Student: The target is small ribosomal subunit protein eS6 from Halosegnis.

Target sequence: MADFQIVVGDPSDGMTYQLEIDGQDANRFIGRSLGDEVDGEAIGLSGATLELTGGSDTAGRPMRSDVRGPNTESILVTGGTGYNPERDGERRRVTVRGAEVSDETRQINVKVTGDDTDVAAVLGDEESDDE

Starting minibinder: DAEREEMIENSALEMYFTREGNPEIKDEEKAERLLFGMVKLQIKLFGLDPDAVKARYRELLAAQQ

All structures and outcomes here are computed predictions, not laboratory measurements.

What does L to D at binder position 45 do?

Tutor: L45, in helix 2, rests against target R106. The variant is level with the start by the score. D45 forms a salt bridge with R106, apparently an even trade for the packing.

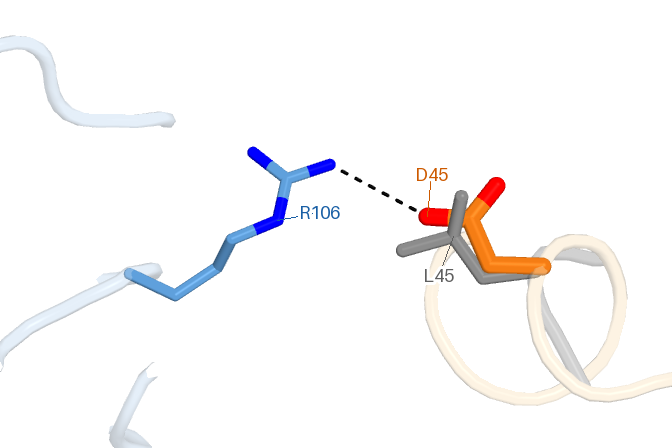
L to D at position 45 beside target R106, with the old side chain gray, the new orange and target residues blue. Each close-up shows one of several predicted models, with close polar atoms joined by dashes; only those that persist from model to model count as bonds in the text.

Student: What about N to F at position 22, where the binder's loop grazes target T53 and K111?

Tutor: This variant is far superior by the score and becomes the running best. F22 packs against target G9, P11, T53 and K111. Its ring probably covers nonpolar surface that the small, polar asparagine leaves exposed.

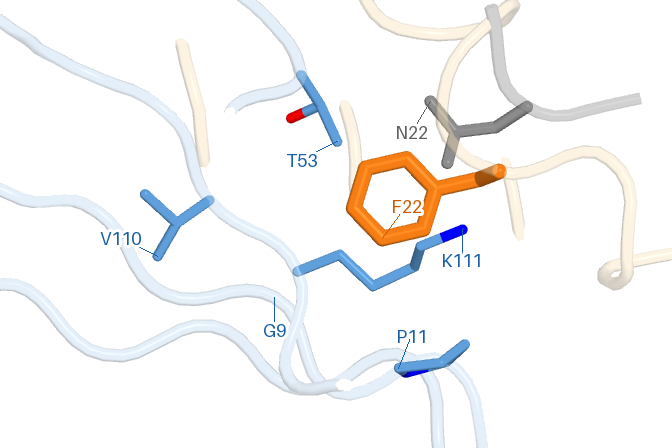
N to F at position 22, with target G9, P11, T53 and K111.

Student: Building on that, what about L to F at position 13 and E to V at position 14?

Tutor: In helix 1, L13 contacts target P62, V77 and V94, while E14 touches target G55 and hydrogen-bonds to Q107 and N109. By the score, little changes. F13 keeps the same partners, and V14 trades its bonds for contact with target P62. Added packing may offset lost polar contacts.

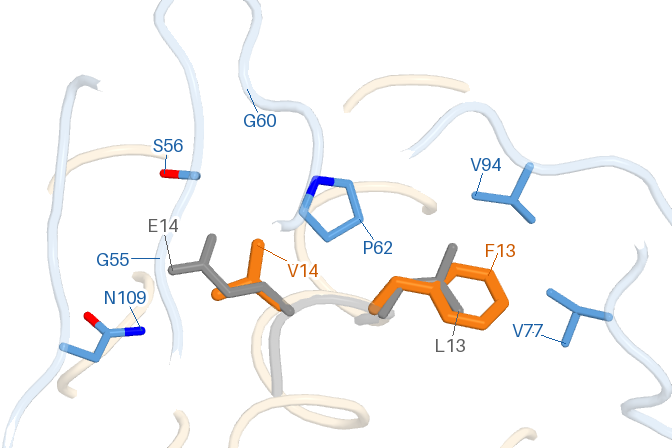
L to F at position 13 and E to V at position 14, with target P62, V94 and N109.

Student: And E to D at position 14 with E to L at position 59?

Tutor: E14 has those same bonds, while E59, in helix 3, has no steady partner. The variant ties with the running best. The shorter D14 still reaches target N109, which may suffice, and L59 stays unengaged.

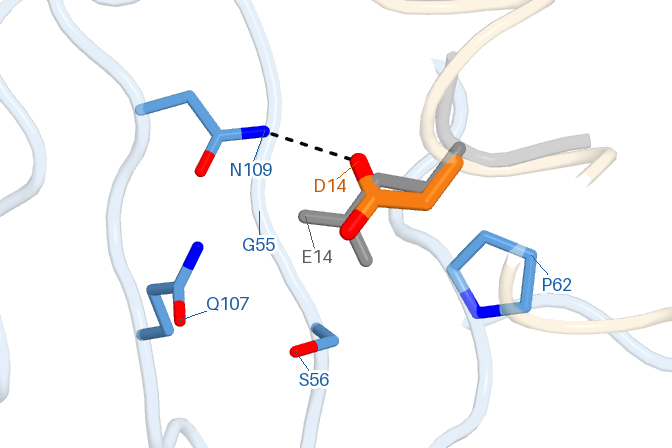
E to D at position 14, with target Q107 and N109.

Student: F46, in binder helix 2, only brushes target R106. What does F to E at position 46 do?

Tutor: The score is about the same. E46 finds no lasting contact despite the nearby arginine, suggesting a peripheral position.

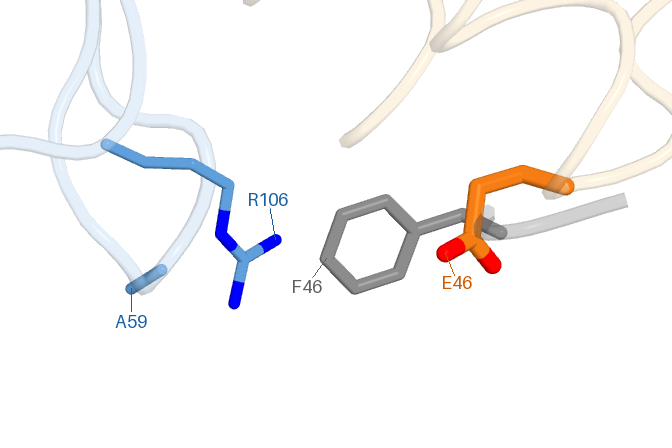
F to E at position 46, with target A59 and R106.

Student: How about Q to H at position 42 with E to N at position 59?

Tutor: Q42, in helix 2, touches target G60 and hydrogen-bonds to its backbone; binder E59 is unengaged. This pair is comparable by the score. H42 keeps the packing without the bond, and N59 skims target G80 through G82, so that bond seems dispensable.

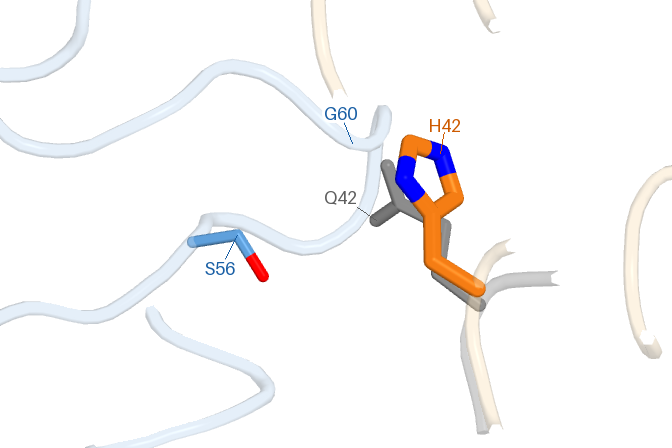
Q to H at position 42, with target S56 and G60.

Student: E9, in binder helix 1, forms a salt bridge with target R92. What follows from E to Y at position 9?

Tutor: It is another tie. Y9 lies against target R92 and V94, perhaps compensating for the bridge and for packing lost at binder N10 and E24.

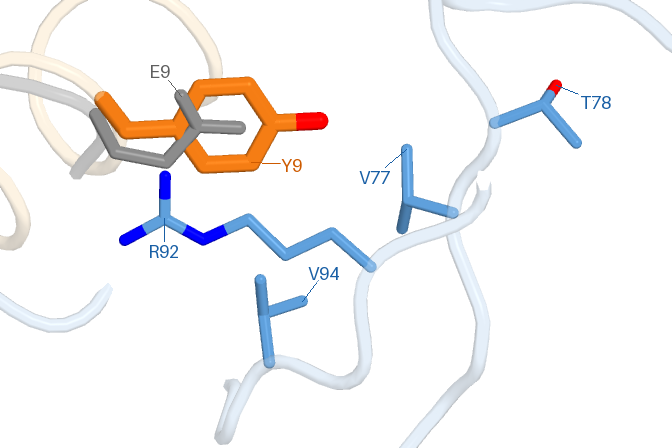
E to Y at position 9, with target R92 and V94.

Student: What of M to Y at position 7 with F to Y at position 22?

Tutor: M7, in helix 1, hardly reaches target A59, and F22 covers the patch around target P11. The score hardly moves. Y7 remains marginal, while Y22 keeps the packing and adds a hydrogen bond to the backbone of target V110. The ring seems to be what counts.

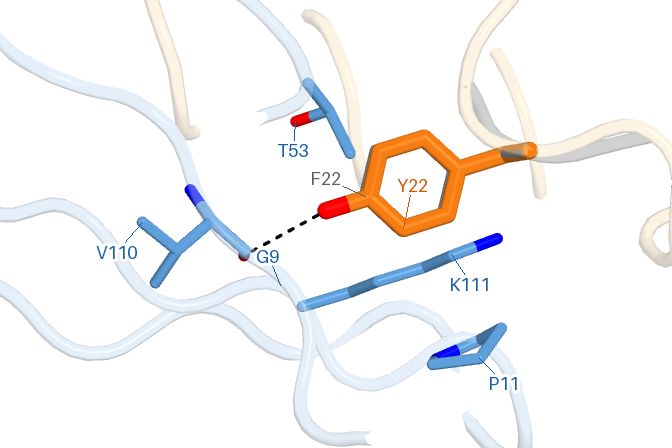
F to Y at position 22, with target P11, T53, V110 and K111.

Student: And R to Q at position 33, where helix 2 lightly meets target D13 and G14?

Tutor: That is neither superior nor inferior by the score. Q33 brushes those residues and target M15, probably too lightly to matter.

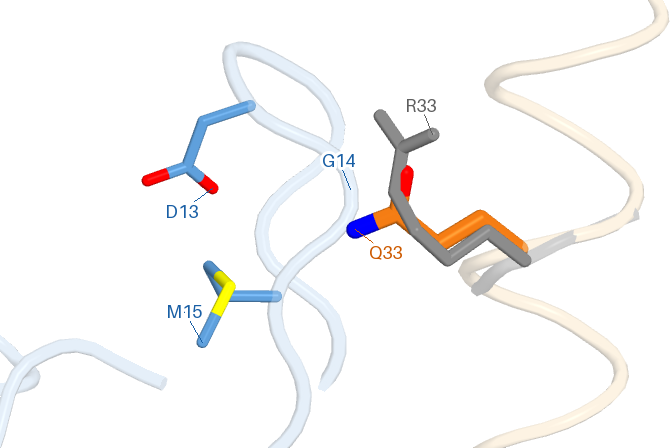
R to Q at position 33, with target D13, G14 and M15.

Student: What about E to D at position 24 with L to I at position 34?

Tutor: Loop residue E24 contacts target P11 and forms a salt bridge with K111; L34, in helix 2, sits on target G9 and G14. The variant matches the running best. D24 disengages, and I34 shifts to target G14 and T16. The contacts do not explain why the losses cost so little.

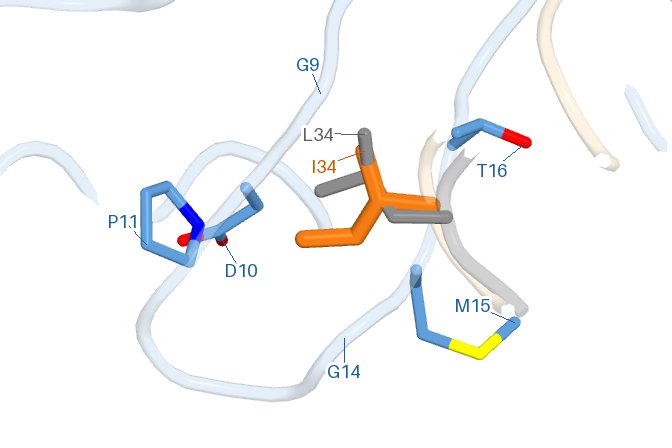
L to I at position 34, with target G9, G14 and T16.

Student: And L to F at position 34 alone, over those same target glycines?

Tutor: It is inferior by the score. F34 touches more of the target, adding D10, P11, M15 and T16, but binder K30 loses its bond to the backbone of target S12, and both K30 and binder E24 lose packing. The bulky ring may displace its neighbours.

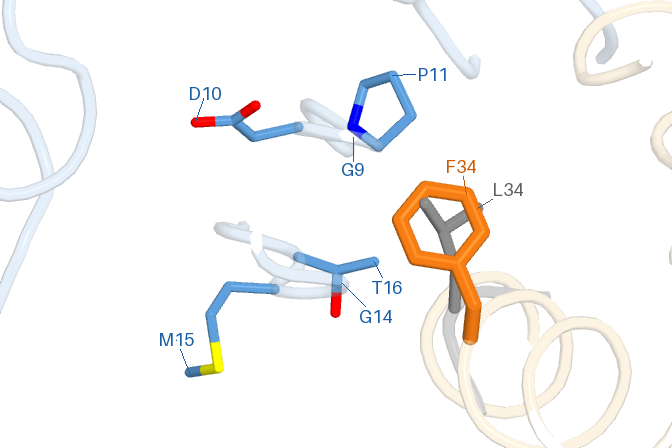
L to F at position 34, with target G9, P11, G14 and T16.

Student: How do E to F at position 24 and I to T at position 25 fare together?

Tutor: Both loop residues lean on target P11, and E24 pairs with target K111. By the score, the variant is inferior. F24 contacts target T53 and K111, T25 disengages, and binder E14, T18 and G21 lose hydrogen bonds, though others form. The binder seems to shift, and neither substitution can be blamed alone.

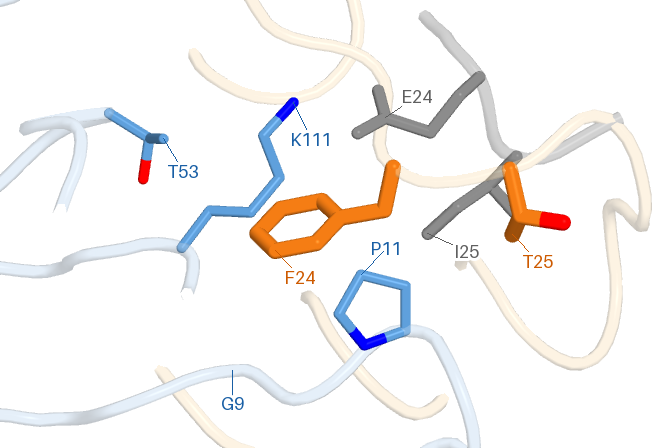
E to F at position 24 and I to T at position 25, with target P11, T53 and K111 and the old binder overlaid on the new pose.

Student: What about D to G at position 1 with Q to R at position 42?

Tutor: Binder D1 has no stable contact, and Q42 bonds to the backbone of target G60. The pair is superior by the score, so both join F22 in the running best. G1 stays free, while R42 hydrogen-bonds to target S56 and Q107. Arginine's reach and multiple donors plausibly help, although no variant isolates it.

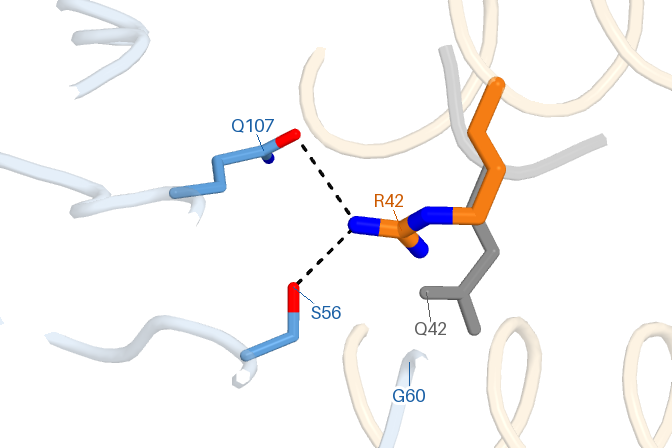
Q to R at position 42, with target S56, G60 and Q107.

Student: T18, in binder helix 1, touches target T53 and hydrogen-bonds to N109. What does T to A at position 18 do?

Tutor: The result is inferior by the score. A18 lacks the hydroxyl and scarcely reaches T53, and binder F22 and E24 lose some packing. Threonine may help seat the adjoining loop.

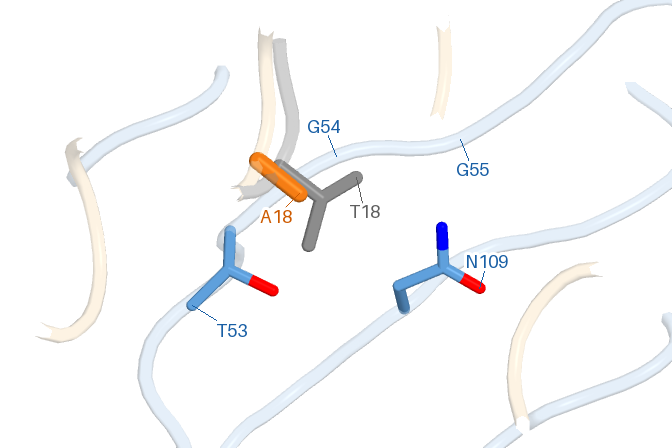
T to A at position 18, with target T53 and N109.

Student: And G to T at position 21, where the backbone of helix 1 hydrogen-bonds to target K111?

Tutor: This is inferior to the running best by the score. T21 keeps that bond, packs against target T53 and bonds to its backbone. However, binder T18 loses target N109 and binder F22 loses target G9, so the added side chain probably disturbs the fit.

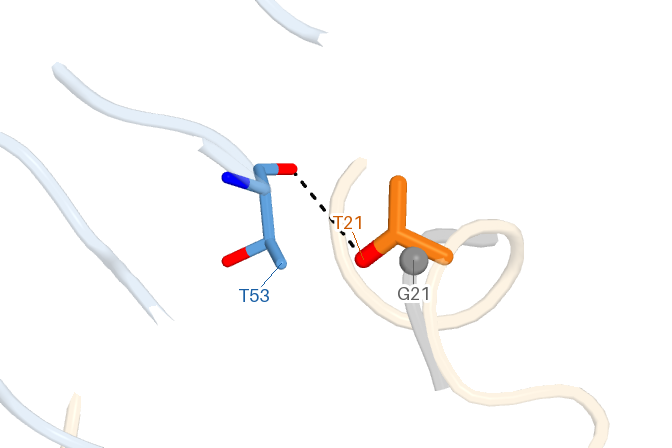
G to T at position 21, with target T53.

Student: What about T to S at position 18 with K to E at position 40?

Tutor: T18 engages target T53 and N109, while K40, in helix 2, grazes target Q18 and D129. The score marks this variant as inferior. S18 only skims its site, E40 has no steady contact, and binder E20 loses its salt bridge to target R64. Threonine's methyl group may matter, but so may the charge reversal.

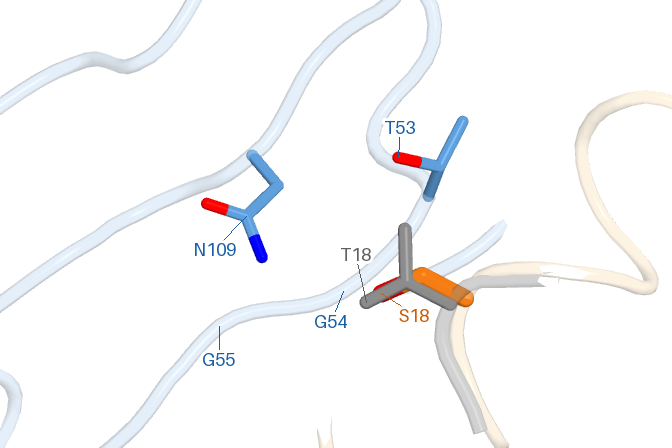
T to S at position 18, with target T53, G54 and N109.

Student: Which design is best overall?

Tutor: The one carrying G1, F22 and R42, which is far superior to the start by the score and has a confidently predicted interface.

Its sequence: GAEREEMIENSALEMYFTREGFPEIKDEEKAERLLFGMVKLRIKLFGLDPDAVKARYRELLAAQQ

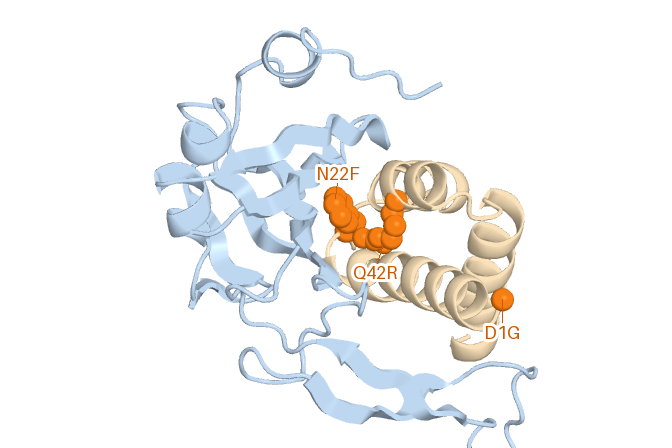
The final complex, with the target pale blue, the binder pale orange and changed side chains as orange spheres.

Student: What does this target want from a binder?

Tutor: Most clearly, the predictions favor an aromatic ring, F or Y, at binder position 22, against target G9, P11, T53 and K111. Nearby, they favor threonine at 18, glycine at 21 and a medium-sized aliphatic residue at 34. Arginine at 42, reaching target S56 and Q107, looks useful, though it appears only together with G1.

The modelled interface also rests on binder L13 and F17 around target P62, binder M38 on target V7, and hydrogen bonds from binder E14, although 13 and 14 tolerate change and 17 and 38 are untested.

The predictions argue against shrinking 18, enlarging 21, placing phenylalanine at 34, or combining F24 with T25. Extra contacts at one position seem a poor trade when they loosen the fit around the loop.